Designing a minibinder against Q56419

The target was the protein with UniProt accession Q56419, or possibly one domain of it.

Target sequence: MEGRTLEEVQEEVFKRHGVLVPKKELEDLAKALEEAGLLLTEKVEARLKEEEEKLKRERPMRLAGLSYPEGEREARAFLEAFRASYPGEGEEARVLLMPHLEPSRVPEVYGAALAALEKTPPPERIYLVGVAHRPLKEKAAALPVPFQTPFGPALPDLPALQALDALLPFELFNTPLAFREEHSLELPLFFLKGRFPEARVLPLLVARRSPELGEALKVVLRDFPGLLVLAVDLSHVGPRFGDTPLTRTLAEEARRRDLGFLERLAEGEPEAALAFLGANPTRIDGVEVVASLLPLLRERKGKVLAHRLDLEAPTLSAVGAGTLVL

Starting binder: SPIEEAKRLIEEAIRLAQEGREEEALEKLKEAIKILIENGASPEEVAEIAFRAAMELVRRGAPPELILRLVKEVARAAEEAGASPETVQKIAIEAYDRIREERG

Predicted complex (target, then binder):
């Protein structure tokens, strides 16, 4: 009874229709609805437990046929089309910042990431750090299982993941269901696996700032060298994100904010990049990831390869996306 | 005294490890570490104890997974004894580094 007693409901029905429904009939209806809701809850819980058990063995594709092609041949053509959308040359990356926004909305930004990967020697492993869109039990999490892609499974680097877990003051393998629909890993992984088919992956999510993660990764990267990828989007502006409708002025400010942030990261000054965002750091999707990984970003200089503020006309909103190499 | 009890538990943990009773050895080590933390042991002192236990396991040819588990269990014992997340991580990193240095 959503904040109303049966007597209140009965009185309301009488006022509207001039008929007093017997209290027993209302009680019988309420019981039936409660039982139906309980059965639905049990069915949902059982399905989620089943999916959780499957996620302990592998993470299936969720966006094939929606965001990228399911077939390998078509997927390779898709990669080539995205690379072609960026006419520039890349630069070698030890750290790559790339988006997780829907690829078709920012094709040249993903193309710039592919250009950087062309200049990057094939790594033994990729540290893929995304943004948790579902709650985690801890500040960060990993899922140490194969992630399916059109190019075959992206295999986990189990020794590196186990070392990382050992160096954290919390259990790293803590929220399998948070990975089920996590596009911040799946979308970048498509591009990374397509370019580096032999690389193993550490699929990581950050929900909240974790300085401990950055300190642990510094140690693990020393012993297990690889490519660090920050799979993050930038400014989120407009009503879809709790702001006023997007105007030209607000869009220009969002673009300047994104570029100022990226440029300070490119100077090896991640603390300055965070300070530049001022009192509203939550307007950039990747803040928690950058704030967690400070030890890995300090003094590492690089270049901004691409940026777009992608407009969402129906919502008068926008999302920024960029490609940065360090 | 608490320090003497911790020393006894460490010696017992090493003996159990030499006998191949790794789970029992880990439980004794965890108990000793909790006592030391509760009595003011520094992260460096706790890491030294983890290092001593790890060296015995290395000498016996223990698999890397057990060594990493030992590091994690030492960190968990420190947390259970009230150490801050930063202190817990310092202990884990120092133990890991010393174990890695000795293994080459």
């Amino acid at each position: 009874m959503e904040g109303r007693t049966l007597e209140e409901v009965q009185e309301e029905v009488f006022k509207r229709h001039g008929v007093l429904v017997p209290k027993k009939e209302l009680e019988d209806l309420a019981k039936a609805l409660e039982e139906a809701g309980l059965l639905l809850t049990e069915k949902v819980e059982a399905r989620l437990k089943e999916e959780e058990e499957k996620l302990k063995r592998e993470r299936p594709m969720r966006l094939a046929g929606l965001s990228y092609p399911e077939g390998e041949r078509e997927a390779r053509a898709f990669l080539e089309a995205f690379r072609a959308s960026y006419p520039g040359e890349g630069e070698e990356a030890r750290v790559l910042l790339m988006p997780h926004l829907e690829p078709s909305r920012v094709p040249e930004v993903y193309g710039a990431a592919l250009a950087a990967l062309e200049k990057t020697p094939p790594p033994e492993r990729i540290y893929l750090v995304g943004v948790a869109h579902r709650p985690l039990k801890e500040k960060a999490a990993a899922l140490p299982v194969p992630f399916q892609t059109p190019f075959g499974p992206a295999l986990p680097d189990l020794p590196a993941l186990q070392a990382l877990d050992a160096l954290l003051p919390f259990e790293l393998f803590n929220t399998p269901l948070a990975f089920r629909e996590e596009h911040s890993l799946e979308l970048p992984l498509f591009f990374l696996k397509g370019r580096f088919p032999e690389a193993r992956v550490l699929p990581l999510l950050v929900a909240r700032r974790s300085p401990e993660l950055g300190e642990a990764l510094k140690v693990v990267l020393r012993d297990f060298p690889g490519l660090l990828v920050l799979a993050v989007d930038l400014s989120h502006v407009g009503p879809r994100f709790g702001d006023t409708p997007l105007t030209r002025t607000l869009a220009e400010e969002a673009r300047r904010r994104d570029l100022g942030f990226l440029e300070r990261l490119a100077e090896g000054e991640p603390e300055a990049a965070l300070a530049f965002l001022g009192a509203n750091p939550t307007r950039i999707d990747g803040v928690e990831v950058v704030a967690s990984l400070l030890p890995l970003l300090r003094e590492r200089k690089g270049k901004v390869l691409a940026h777009r503020l992608d407009l969402e006309a129906p919502t008068l909103s926008a999302v920024g996306a960029g490609t940065l190499v360090l | 005294s608490p320090i003497e009890e911790a020393k006894r538990l460490i010696e017992e943990a090493i003996r159990l490890a030499q006998e191949g009773r790794e789970e029992e050895a880990l439980e004794k080590l965890k108990e000793a570490i909790k006592i030391l933390i509760e009595n003011g042991a520094s992260p460096e002192e706790v890491a030294e104890i983890a290092f001593r236990a790890a060296m015995e396991l290395v000498r016996r040819g223990a698999p890397p997974e057990l060594i990493l588990r030992l590091v994690k269990e030492v960190a968990r014992a420190a947390e259970e004894a009230g150490a801050s997340p930063e202190t817990v991580q310092k202990i884990a990193i120092e133990a890991y580094d010393r174990i890695r240095e000795e293994r080459g």

All structures and outcomes were predicted by computation, and none was measured in an experiment.

1. The first candidate carried the binder changes p.Leu68Tyr/p.Gln89Trp/p.Arg103Val. Leu68, in helix 4, lay against target Gln162, Ala163 and Ala166. In helix 5, Gln89 hydrogen-bonded to the target backbone at Leu167 and Glu212, while Arg103 made no lasting contact. This binder was predicted to underperform the starting design, which remained the running best. No reliable pose emerged; perhaps the larger aromatic side chains did not fit.

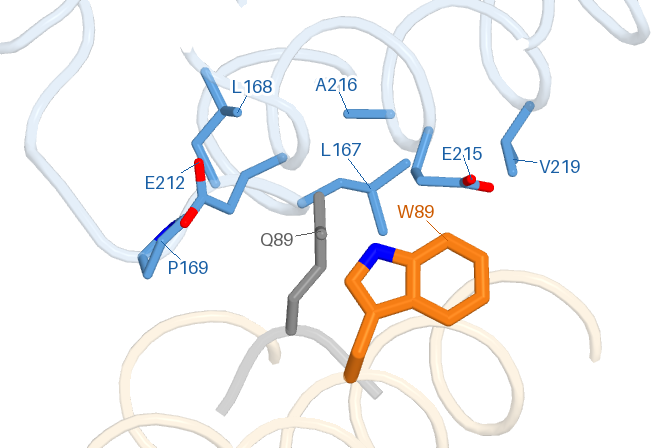
The change p.Gln89Trp, with the old side chain gray, the new one orange, and target residues including Leu167 and Glu212 blue. In every panel, a dashed line is a polar contact in that particular model; some don't hold up in repeat predictions, and the text doesn't count them.

2. The candidate p.Leu68Tyr/p.Gln89Arg/p.Arg103Val altered the same sites, with arginine replacing the backbone-binding glutamine. The predicted outcome was a probable loss of binding, and the changes were dropped. The pose was too uncertain for contacts to explain why.

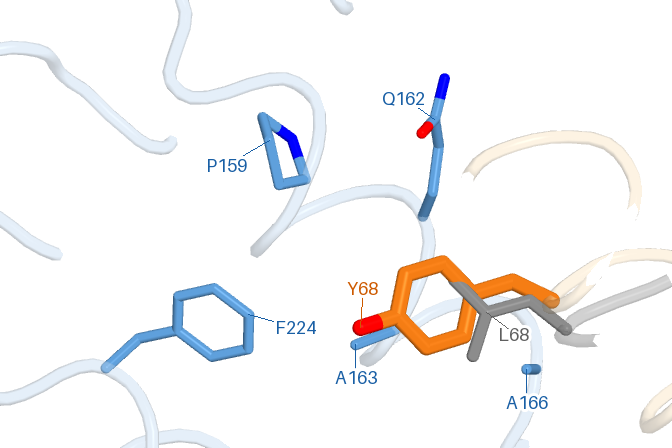
The change p.Leu68Tyr beside target Gln162, Ala163 and Ala166.

3. The changes p.Ile99Phe/p.Arg103Val replaced two helix 5 residues, neither in regular contact with the target. Predicted binding went up, and this became the running best. Neither new residue engaged the target, although binder Tyr96 gained packing against target Asp223. The effect may have been indirect, and neither change could be credited alone.

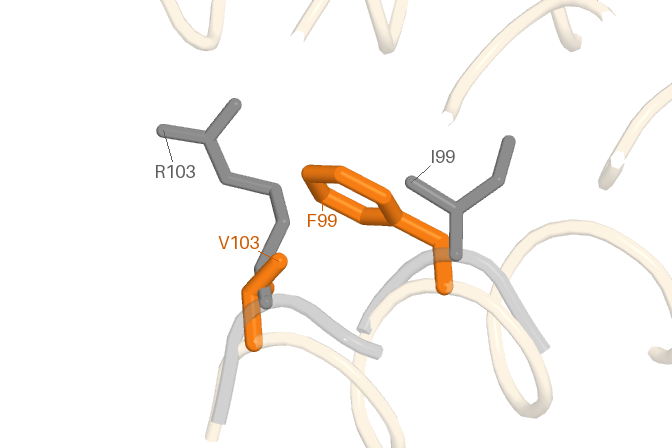
The changes p.Ile99Phe/p.Arg103Val, with no target residue near enough to draw.

4. The candidate p.Val71Ala/p.Phe99Ile shortened a helix 4 valine that grazed target Ala166 and restored isoleucine at the noncontacting position 99. The pair was predicted to disfavor complex formation and was discarded. Ala71 fell short of the target, binder Leu68 lost its packing against target Ala163 and Ala166, and binder Lys72 lost its packing against that same Ala166. Bulk at position 71 may have supported this whole patch.

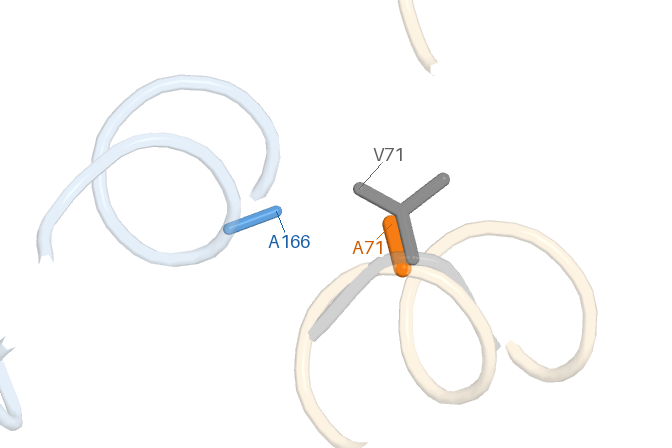
The change p.Val71Ala opposite target Ala166.

5. In p.Gln89Arg/p.Phe99Ile, the same reversion accompanied replacement of the glutamine bonded to target Leu167 and Glu212. Predicted binding was about unchanged relative to the running best, which was retained. Arg89 lost the backbone hydrogen bonds and leaned on target Glu215, while binder Pro85 and Val88 left target Pro169. Binder Tyr96 took over from Leu68 against target Ala163. The new packing may have offset the losses.

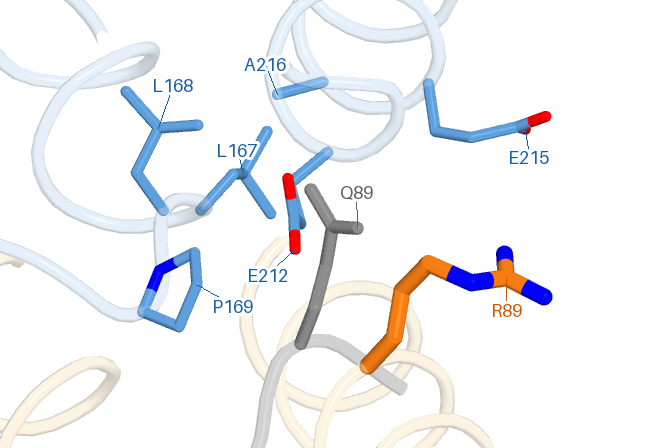
The change p.Gln89Arg near target Leu167, Glu212 and Glu215.

6. The candidate p.Ala75Val/p.Phe99Ile paired the reversion with enlargement of a helix 4 alanine that had no consistent target partner. It showed essentially unchanged predicted binding and was not kept. Val75 brushed target Ala166, Leu168 and Pro169, but the pose shifted and binder Leu68 came off target Ala166, plausibly an even trade.

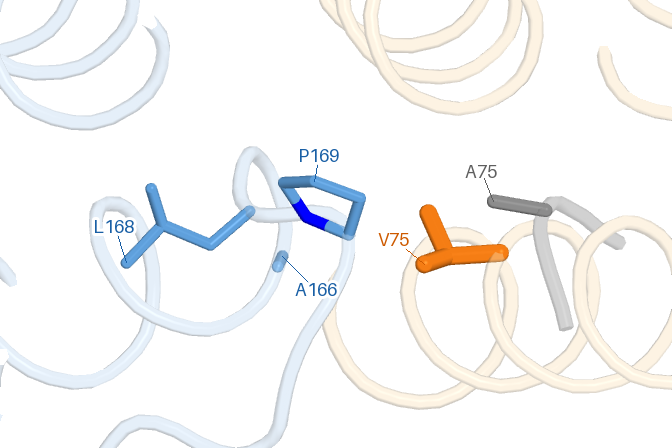
The change p.Ala75Val beside target Ala166, Leu168 and Pro169.

7. With p.Gln89Phe/p.Phe99Ile, an aromatic ring replaced the amide that bonded to target Leu167 and Glu212. This binder was predicted to fall far below the running best and was rejected. It could not be placed reliably on the target. Only position 89 distinguished it from candidate 5, suggesting that this site tolerated a flexible polar side chain much better than a rigid, nonpolar ring.

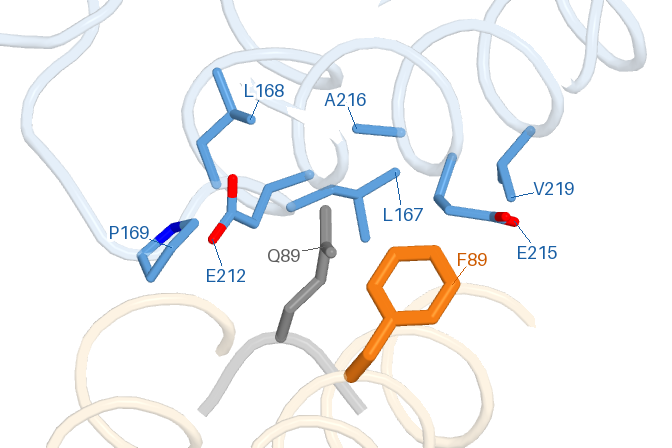
The change p.Gln89Phe among target Leu167, Pro169 and Glu212.

8. The candidate p.Glu79Lys/p.Phe99Ile combined the reversion with a charge reversal in helix 4, where Glu79 had only skimmed target Pro169. The outcome was a large predicted gain in binding, making this the running best, with Lys79, Ile99 and Val103. Lys79 hydrogen-bonded to the backbone of target Pro169, although binder Leu68 lost its packing against target Ala166. Lysine can donate a hydrogen bond to a carbonyl oxygen, whereas a charged glutamate cannot. That was a plausible reason, though the lysine was never tested alone.

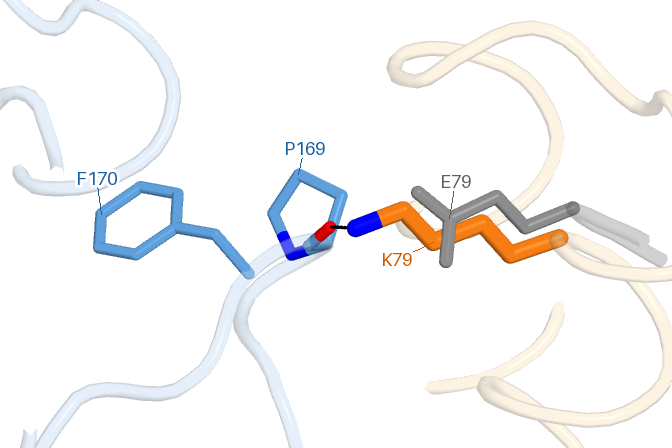
The change p.Glu79Lys beside target Pro169 and Phe170.

9. The changes p.Lys79Glu/p.Ile99Trp removed the lysine bonded to target Pro169 and put tryptophan at the noncontacting position 99. Predicted binding went down, so the running best stood. Glu79 made only glancing contact, and Trp99 found no steady partner. Binder Leu68 regained target Ala166, apparently too little to make up for the lost hydrogen bond.

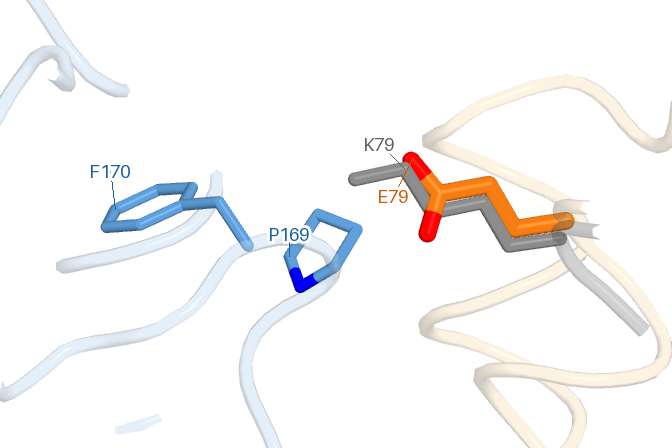
The change p.Lys79Glu near target Pro169 and Phe170.

10. The candidate p.Lys79Glu/p.Ile93Val removed the same lysine and trimmed Ile93, which rested on target Leu167 and Val219 from helix 5. The pair was predicted to disfavor complex formation and was dropped. Val93 scarcely reached those two residues, and Glu79 lacked the backbone bond, so both thinner hydrophobic packing and the missing donor may have contributed.

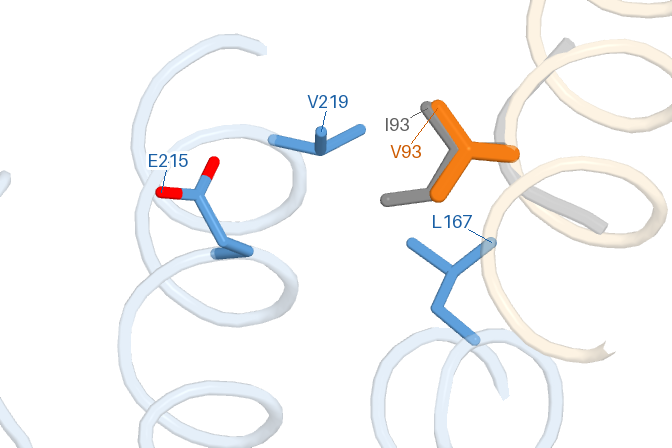
The change p.Ile93Val facing target Leu167, Glu215 and Val219.

11. The changes p.Leu68Tyr/p.Lys79Arg/p.Gln89Ile replaced the leucine lying against target Gln162 and Ala163, along with the two residues bonded to the target backbone at Pro169, Leu167 and Glu212. Predicted binding was greatly weakened relative to the running best, and nothing was carried forward. Without a dependable pose the cause stayed unclear, although isoleucine's side chain could not have formed glutamine's hydrogen bonds.

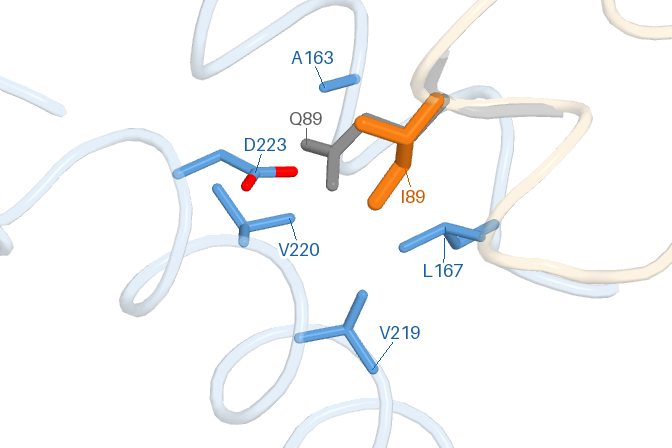
The change p.Gln89Ile, with the old binder laid onto the new pose, near target Leu167, Val219 and Asp223.

12. The candidate p.Lys79Glu/p.Ile93Leu again removed the lysine bonded to target Pro169, now swapping the isoleucine on target Leu167 and Val219 for its isomer. It showed roughly unchanged predicted binding and was not adopted. Glu79 only grazed the target, but Leu93 kept both hydrophobic contacts. Since candidate 10 differed only at position 93, leucine appeared to suit the site better than valine, probably through its longer reach.

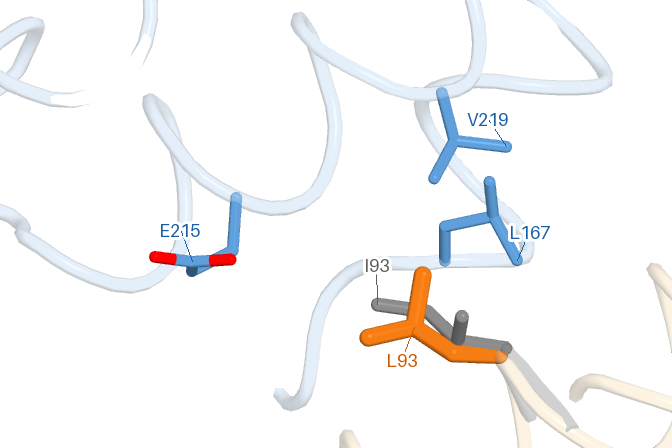
The change p.Ile93Leu facing target Leu167, Glu215 and Val219.

13. The changes p.Ile49Met/p.Val71Ile/p.Pro85Arg fell in helices 3, 4 and 5, respectively. Ile49 had no stable target contact, Val71 lightly touched target Ala166, and Pro85 sat against target Pro169. This binder was predicted to outperform the running best and replaced it. Ile71 now packed against target Ala166, while Arg85 formed a salt bridge with target Glu138 and lay along target Pro169 and Phe170. Met49 remained off the interface. Fuller packing and the new charge pair may both have helped, but their effects were not separated.

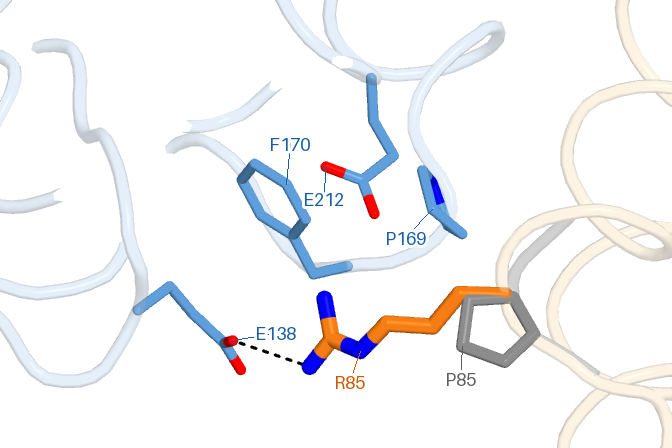
The change p.Pro85Arg with target Glu138, Pro169 and Phe170.

14. The candidate p.Gln89Arg/p.Ile93Trp/p.Arg100Tyr altered helix 5, where Gln89 bonded to the target backbone, Ile93 covered target Leu167 and Val219, and Arg100 formed a salt bridge with target Asp223. The outcome was a large predicted loss of binding, and the changes were rejected. No trustworthy pose was found, so crowding by tryptophan and loss of the charge pair remained only possible explanations.

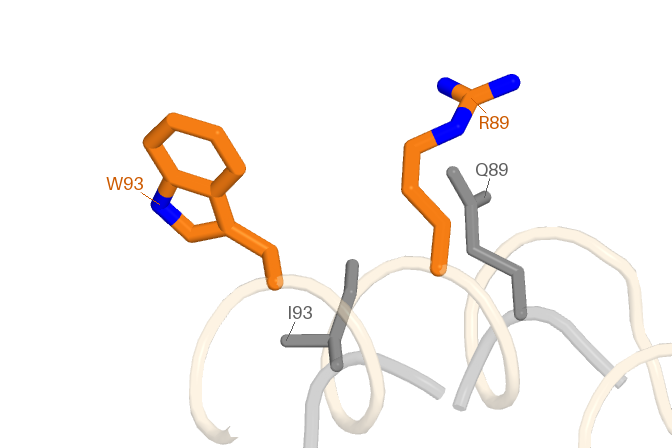
The changes p.Gln89Arg/p.Ile93Trp, with the old binder laid onto the new pose and no target residue near enough to draw.

The best design overall was candidate 13, which was predicted to bind far better than the start and differed from it by p.Ile49Met/p.Val71Ile/p.Glu79Lys/p.Pro85Arg/p.Arg103Val.

Final binder: SPIEEAKRLIEEAIRLAQEGREEEALEKLKEAIKILIENGASPEEVAEMAFRAAMELVRRGAPPELILRLIKEVARAAKEAGASRETVQKIAIEAYDRIREEVG

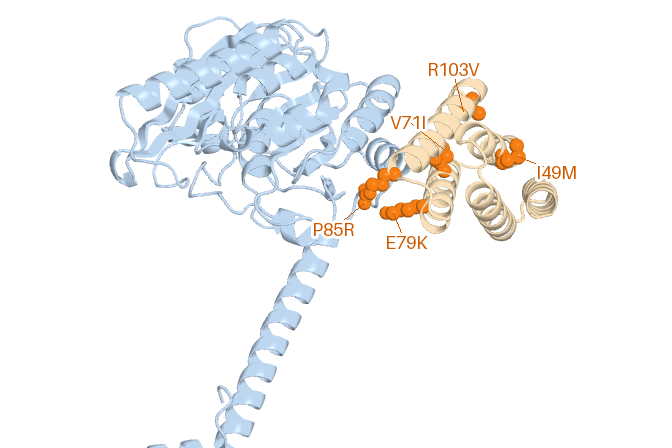
The final complex, with the target pale blue, the binder pale orange, and side chains that differ from the start as orange spheres.

For this target, the predictions favored hydrogen-bond donors facing the backbone in and around its Leu168 to Phe170 loop, supplied by binder Lys72, Lys79 and Gln89. They also favored complementary charges: binder Lys72, Arg76, Arg85 and Arg100 paired with target Asp165, Glu171, Glu138 and Asp223, respectively, and binder Asp97 with target Arg222. The favored packing came from binder Leu68 and Ile71 against the target's Gln162 to Ala166 stretch, and from binder Tyr96 and an isoleucine or leucine at 93 against target Leu167 and Val219. The predictions argued against shrinking binder positions 71 or 93, against tyrosine at 68, and against aromatic or nonpolar residues at 89, although each of these was tried only alongside other changes.